# Antibody variants against a CheW-like domain-containing protein

The target is a CheW-like domain-containing protein: MIDDKEEISTLVELESFLTLVENGGLGLENVAGIALAVHNSSGRPFVAVLDDNHQLLLGRWVTQEVFENGKDLVRVGPKQRH

The starting antibody Fv, with heavy (HC) and light (LC) chains each numbered sequentially: VH: QVQLQESGPGLVKPSETLSLTCTVSGFSGSLLVIHWVRQAPGKGLEWLGVIDTDGDTKYNTPFTSRLTISVDTSKNQFSLKLSSVTAADTAVYYCARLRIGNGHHWGQGTLVTVSS VL: EIVLTQSPDFQSVTPKEKVTITCRASQSILKALHWYQQKPDQSPKLLIKHASTLQSGIPSRFSGSGSGTDFTLTINSLEAEDAATYYCQQINELPYTFGQGTKLEIK

Structure prediction before any mutation:
């Protein structure tokens, strides 16, 4: 489910969202990864929170600039903590 | 071993500008988001603002007219300027990384005293 | 802005007793709350993330609970080294905010 909240438009906002997800603040269970993606039907970029079956747990719309510039921030996911 | 270190003058006169630098060392990535937090003596923690390496900022509302946060990405240095200071701005100032996923880190803090 | 109110402001406790500190948010923040410990002349240290998850390296006598607006930090069998000030912090939205602090002393 991609949240209809205002788009994430800065890297500060992206990190705030990633921090919330990583801390479990949204009550999400089985978070296995986070990725930047493009929504097939609308063409809009979003950040995707995924489970271990690659199913979308939560998404947030991002601007094109955040999509292009945020890759390094997103790649630091839970599995890379080891 | 990521480390954050605040630096700047320990004493600032009223009405002048408080200026601090946060230097990040031991970091091998290309992207940082740095928060500034202060703590008046005997008081609680107060969030001031945040900046990313693209220079995008967000300030706590009471400080929007006086606070400027900036970054020099070539040196991994983040700067804070607070103009028109009074005794109420006396505090320990921290810079911090608050994201758990790529390291939760606080600087040691630096005390700034605003006094005539 | 989300206001966090801690209770109590101060507590003096005998070693090995149980300590409970509460934090109340002015609006629901789900589980987006951290607990910090701060000792004199030190930076805050993260204890509990997202209301109830113990940070790596923190003793198991610390635990957190709650969601929505009411949160609790519990210290079972208090030790002398636990004398500190404790802060809650919300991470639901910027600006991040902190509770006013709870100072804990050991008798």

Every structure here, and every gain, loss or tie, is a computational estimate rather than a measurement.

## The CDR3 loops and heavy CDR1

Problem: HC Ile34 has no steady contact with the target, while LC Ile91 rests against target Thr19 and Asn23. What happens with HC I34L and LC I91L together?

Solution: The pair is computed to be unfavorable, so the starting design remains the running best. No reliable pose emerges to explain the loss, and neither edit can be blamed individually.

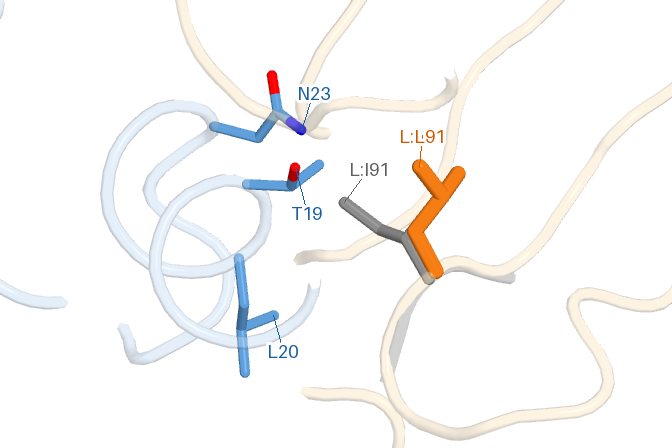
LC I91L is overlaid on the earlier pose, with the old side chain gray, the new one orange, and target Thr19, Leu20 and Asn23 blue. The close-ups each come from a single predicted structure, whose polar contacts are dashed; some don't hold up in repeat predictions, and the text doesn't count them.

Problem: HC Arg99 lies against target Glu15 and Leu18, forms a salt bridge with Glu22 and hydrogen-bonds to the Leu73 backbone. How does HC R99W fare?

Solution: The modelled interface deteriorates sharply, and the variant cannot be placed with confidence. Tryptophan probably cannot replace arginine's positive charge and flexible reach beside the target's glutamates.

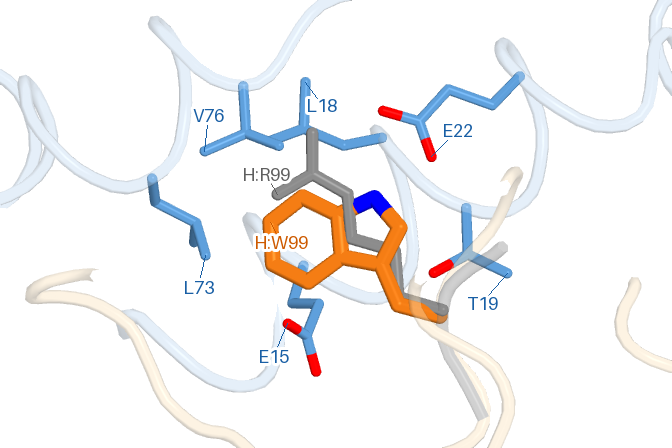
HC R99W is overlaid on the earlier pose among target Glu15, Leu18, Glu22 and Leu73.

Problem: HC Leu31 touches target Leu11 and Leu73, and LC Ile91 touches target Thr19 and Asn23. What follows from HC L31P plus LC I91Q?

Solution: The modelled interface improves greatly, and both edits enter the running best. HC Pro31 meets target Leu11 and Asp72, while LC Gln91 keeps the contact with target Thr19. Hydrogen bonds disappear between the HC Gly101 backbone and target Glu22, and between LC His50 and the target Asn23 backbone. Proline may stiffen its loop helpfully, but the contacts do not explain the gain, and the credit belongs to the pair.

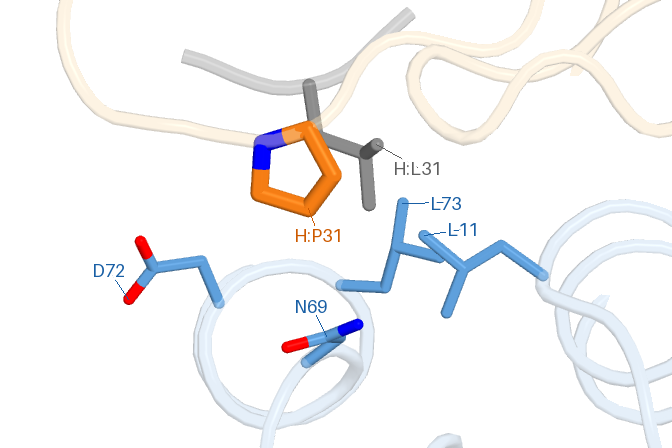
HC L31P appears with target Leu11, Asn69, Asp72 and Leu73.

Problem: LC Asn92 only grazes target Leu20 and Gly25. What does LC N92I do?

Solution: The edit is computed to be neutral and is not kept. LC Ile92 settles against target Leu20, and the LC Gln91 backbone gains a hydrogen bond to target Asn23. These additions apparently bring little net benefit.

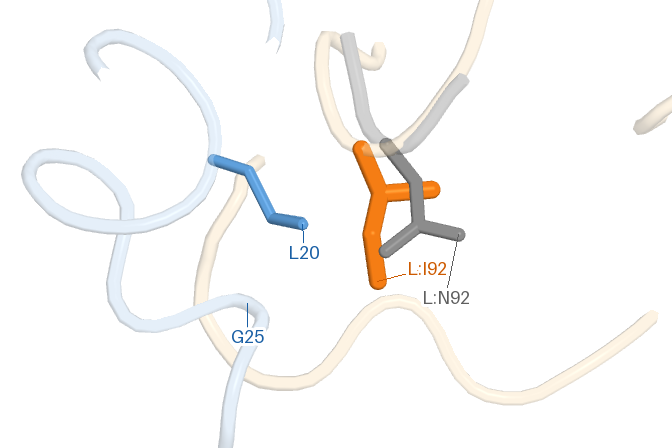
LC N92I is shown beside target Leu20 and Gly25.

Problem: HC Arg99 still links target Glu15, Leu18, Glu22 and Leu73. How does the smaller, polar side chain of HC R99N compare?

Solution: It is computed to be strongly unfavorable, and arginine stays. The variant has no dependable pose. Asparagine lacks the charge for a salt bridge and is probably too short to span these partners.

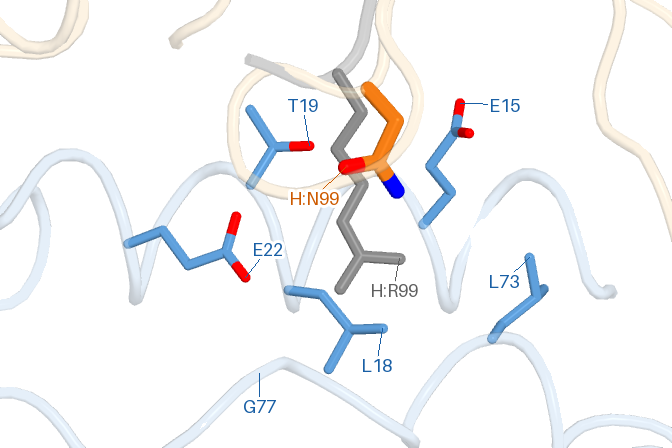
HC R99N is drawn with target Glu15, Leu18, Glu22 and Leu73.

## The CDR2 loops

Problem: HC Asp52 sits against target Leu11 and Val12 and hydrogen-bonds to the backbone of both. What is the effect of HC D52P?

Solution: The modelled interface deteriorates severely, so the edit is dropped. The variant's placement is uncertain. Proline's side chain cannot accept hydrogen bonds, so it likely forfeits the hold on the target backbone, and it may also distort the loop.

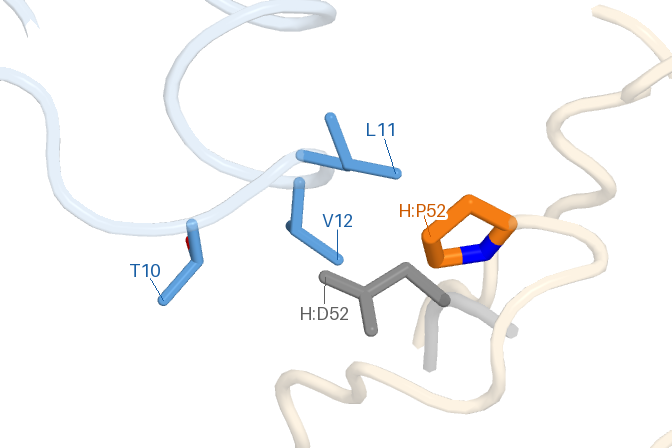
HC D52P appears beside target Thr10, Leu11 and Val12.

Problem: HC Thr53 makes only glancing contact with target Leu11. What comes of HC T53V, which exchanges a hydroxyl for a methyl group?

Solution: The exchange is computed to be highly unfavorable, and threonine is retained. Valine touches target Leu11 just as faintly, so the contacts offer no explanation. The hydroxyl might support the shape of the loop that carries HC Asp52.

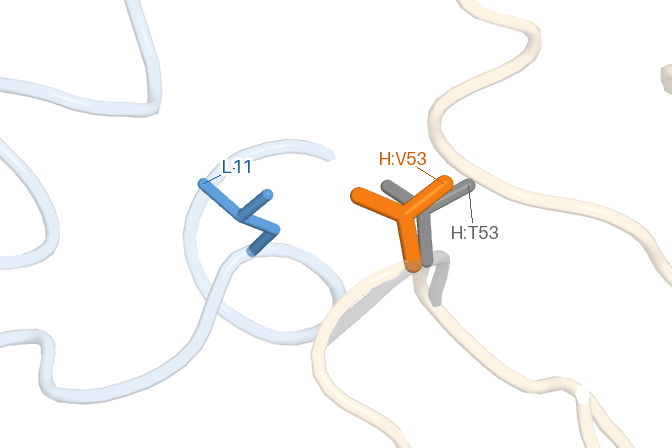
HC T53V is shown with target Leu11.

Problem: In the running best, LC His50 touches target Asn23 and hydrogen-bonds to it. How does LC H50Y fare?

Solution: The modelled interface deteriorates, and histidine stays. Tyrosine lies against target Glu22 and Asn23 but makes no hydrogen bond, suggesting that a well-placed polar contact matters more here than a larger ring.

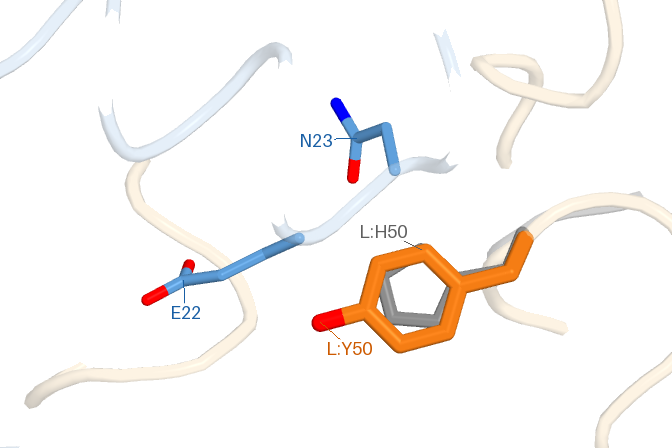
LC H50Y is drawn beside target Glu22 and Asn23.

## Light CDR1 and CDR3

Problem: LC Leu30 leans on target Gly25 and Leu26. What does LC L30N change?

Solution: This edit is computed to be favorable and joins the running best. LC Asn30 gives up target Leu26 but stays against Gly25 and hydrogen-bonds to its backbone. Glycines leave the backbone of this target loop accessible, which plausibly suits a short amide better than a hydrocarbon.

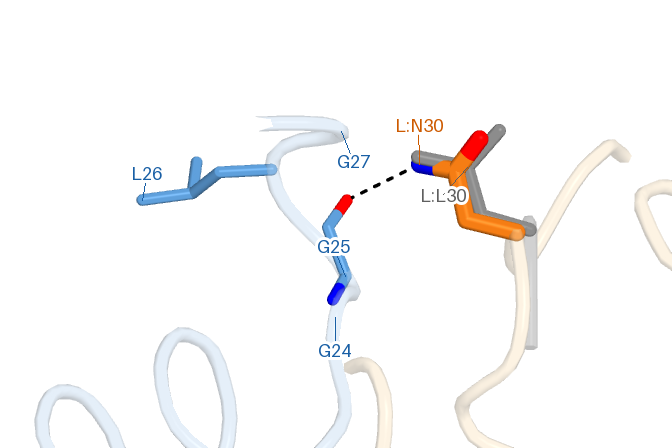
LC L30N appears with target Gly24, Gly25, Leu26 and Gly27.

Problem: LC Gln91 contacts target Thr19. What happens with LC Q91L?

Solution: The modelled interface holds level, and glutamine is kept. Leucine also contacts target Thr19. HC Val33 gains packing with target Leu73, and target Glu22 gains packing from HC Arg99 and a hydrogen bond from the HC Gly101 backbone. LC His34, however, loses its hydrogen bond to target Asn23, so the changes may cancel.

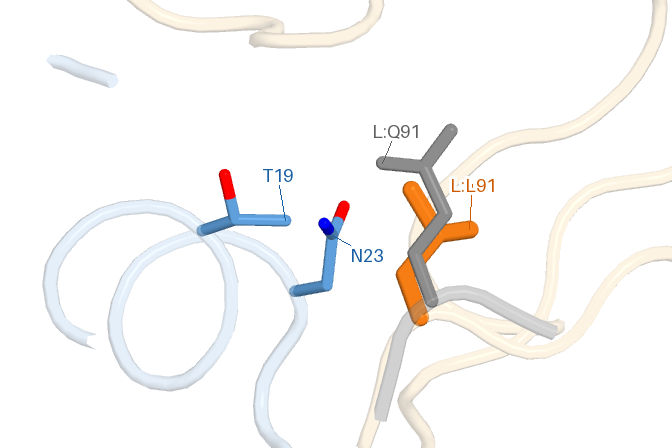
LC Q91L is shown near target Thr19 and Asn23.

## Heavy CDR3

Problem: HC Arg99 pairs with target Glu22 and contacts Glu15, Leu18 and Leu73, while HC Asn102 just brushes target Val76. How do HC R99W and HC N102L fare together?

Solution: The combination is computed to be strongly unfavorable, and neither edit is kept. HC Trp99 spreads over target Glu15, Leu18, Thr19, Leu73, Gly77 and Pro78 and hydrogen-bonds to Glu22. HC Leu102 meets target Leu73 and Val76. Among other shifts, HC Pro31 leaves target Leu11, and LC His34 loses its hydrogen bond to target Asn23. Broader packing apparently cannot repay these losses and the missing salt bridge.

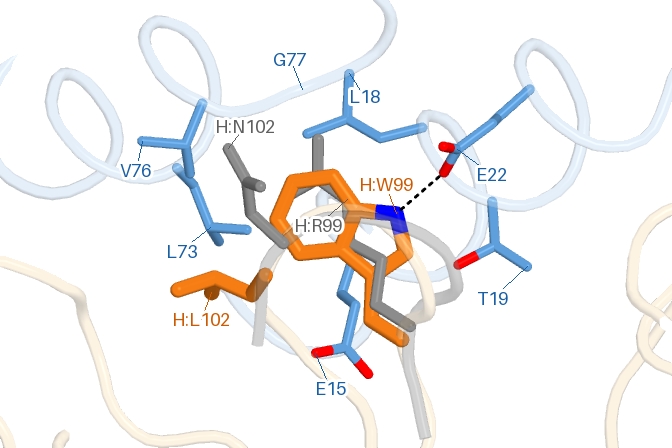
HC R99W and HC N102L are drawn among target Glu15, Leu18, Glu22, Leu73 and Val76.

Problem: With HC Arg99 holding the same partners, what does HC R99W alone do to the current running best?

Solution: The modelled interface deteriorates steeply, so arginine remains. Tryptophan touches target Glu15, Leu18 and Leu73 and hydrogen-bonds to Glu22, which LC His50 now also engages. The salt bridge and the hydrogen bond to the target Leu73 backbone are gone. Taken with the asparagine variant, this suggests that the position needs both charge and reach.

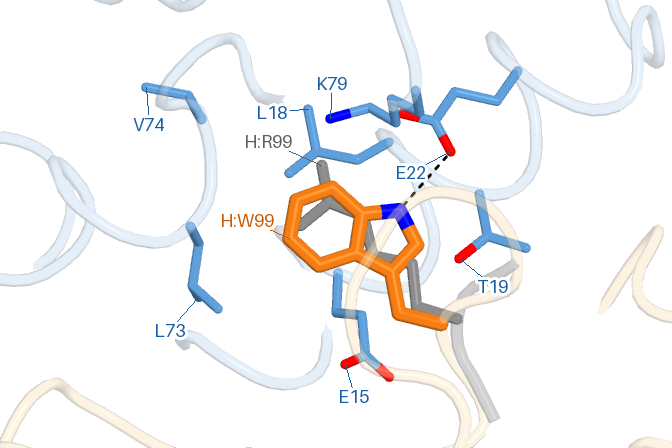
HC R99W appears with target Glu15, Leu18, Glu22 and Leu73.

## The light chain along the target helix and loop

Problem: LC Ala32 sits against target Asn23, and LC Leu94 against target Ser16. What results from LC A32R with LC L94Q?

Solution: The variant is computed to be unfavorable and is set aside. LC Arg32 reaches target Leu20 and Gly25, while LC Gln94 only skims target Val12 and Ser16. LC Asn30 loses its hold on target Gly25, and LC His34 its hydrogen bond to target Asn23. Arginine may crowd its neighbors, although the thinner packing at LC position 94 could also be responsible.

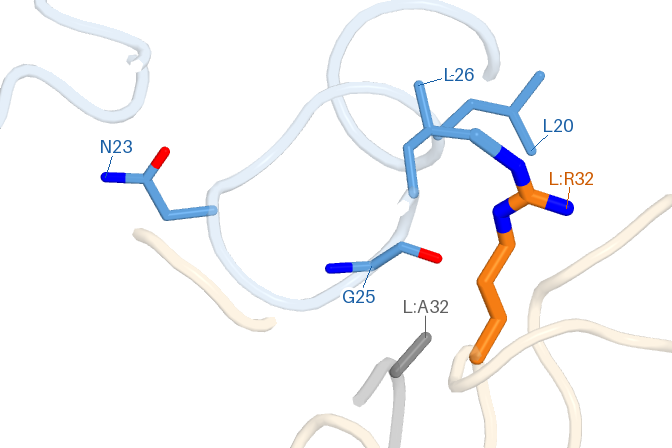
LC A32R is shown with target Leu20, Asn23, Gly25 and Leu26.

Problem: LC Asn92 still has only faint contact with target Leu20 and Gly25. What does LC N92Y do?

Solution: The modelled interface improves, making this variant the running best. Tyrosine lies against both target Leu20 and Gly25, and LC His34 gains packing with target Asn23. The flat ring probably helps by spanning helix and loop, whereas isoleucine engages only the leucine.

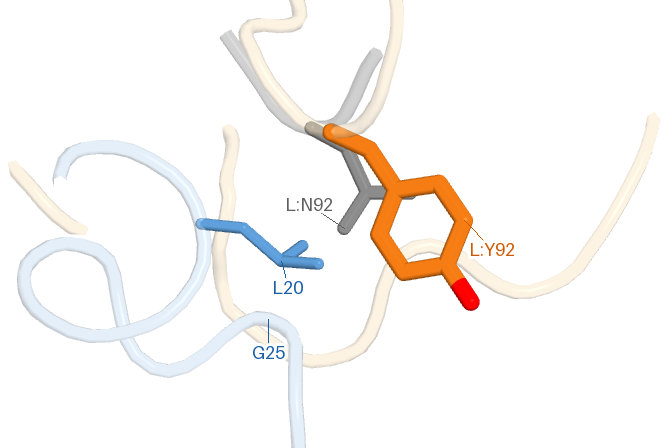
LC N92Y is drawn beside target Leu20 and Gly25.

Problem: LC Gln91, now next to LC Tyr92, still rests on target Thr19. How does LC Q91L fare in this setting?

Solution: The computed effect is again neutral, and glutamine stays. Leucine keeps the contact with target Thr19. Target Asn23 gains a backbone-to-backbone hydrogen bond with LC Ala32 but loses its contacts with LC His34, and HC Pro31 leaves target Leu11. Either side chain seems able to supply the packing at this position.

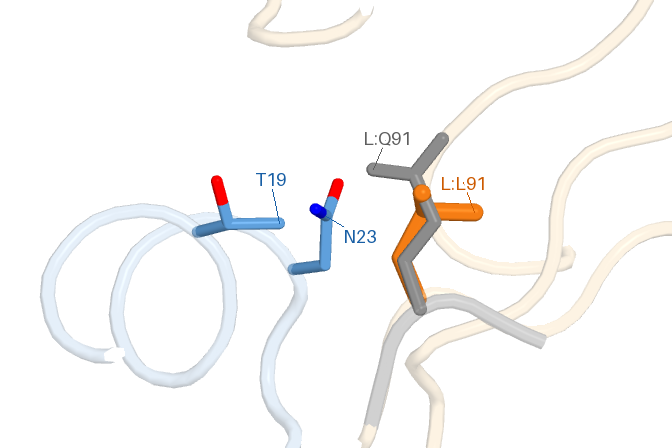
LC Q91L appears next to target Thr19 and Asn23.

## Heavy CDR2

Problem: HC Asp56 lies against target Thr10. What is the effect of removing its charge with HC D56N?

Solution: The modelled interface is about as good as before, and the running best stands. Asparagine keeps the contact with target Thr10, although HC Asp54 loses a hydrogen bond to target Asn69. Charge appears to matter little at HC position 56.

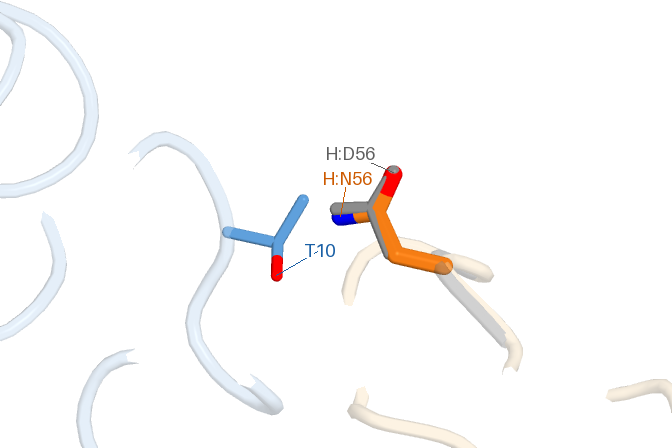
HC D56N is shown with target Thr10.

## The whole interface

The best design overall carries HC L31P with LC L30N, I91Q and N92Y. It is computed to be far more favorable than the start, and its interface is predicted with confidence.

Its sequence: VH: QVQLQESGPGLVKPSETLSLTCTVSGFSGSPLVIHWVRQAPGKGLEWLGVIDTDGDTKYNTPFTSRLTISVDTSKNQFSLKLSSVTAADTAVYYCARLRIGNGHHWGQGTLVTVSS VL: EIVLTQSPDFQSVTPKEKVTITCRASQSINKALHWYQQKPDQSPKLLIKHASTLQSGIPSRFSGSGSGTDFTLTINSLEAEDAATYYCQQQYELPYTFGQGTKLEIK

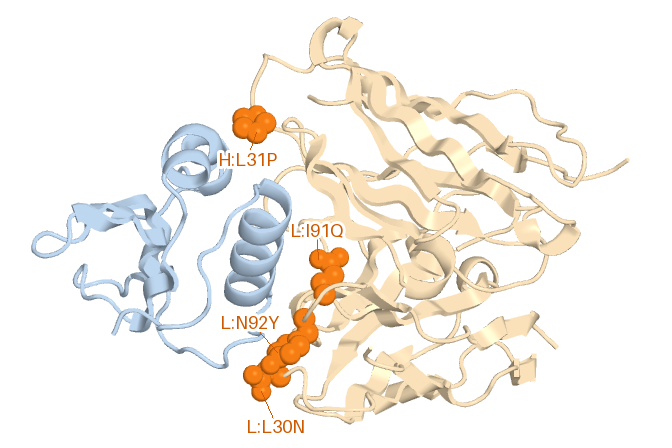
The final complex shows the target in pale blue and the binder in pale orange, with side chains that differ from the start as orange spheres.

On the heavy chain, the predictions favor two polar anchors. The long, positive HC Arg99 bridges target Glu22 and the Leu73 backbone, and the short acceptor HC Asp52 holds the backbone of target Leu11 and Val12. Threonine is preferred to valine at HC position 53. HC Pro31, against target Leu11 and Asp72, is favored as part of a pair with LC Gln91.

On the light chain, they favor compact hydrogen-bonding groups, with LC Asn30 at the target Gly25 backbone and LC His50, alongside LC His34, at target Asn23. An aromatic ring at LC position 92 covers target Leu20 and Gly25. LC position 91 accepts glutamine or leucine, and HC position 56 aspartate or asparagine.

The predictions argue against tryptophan or asparagine at HC position 99, proline at HC position 52, tyrosine at LC position 50, and the pairs LC A32R with L94Q and HC I34L with LC I91L. Added packing is most promising where it leaves the polar anchors intact.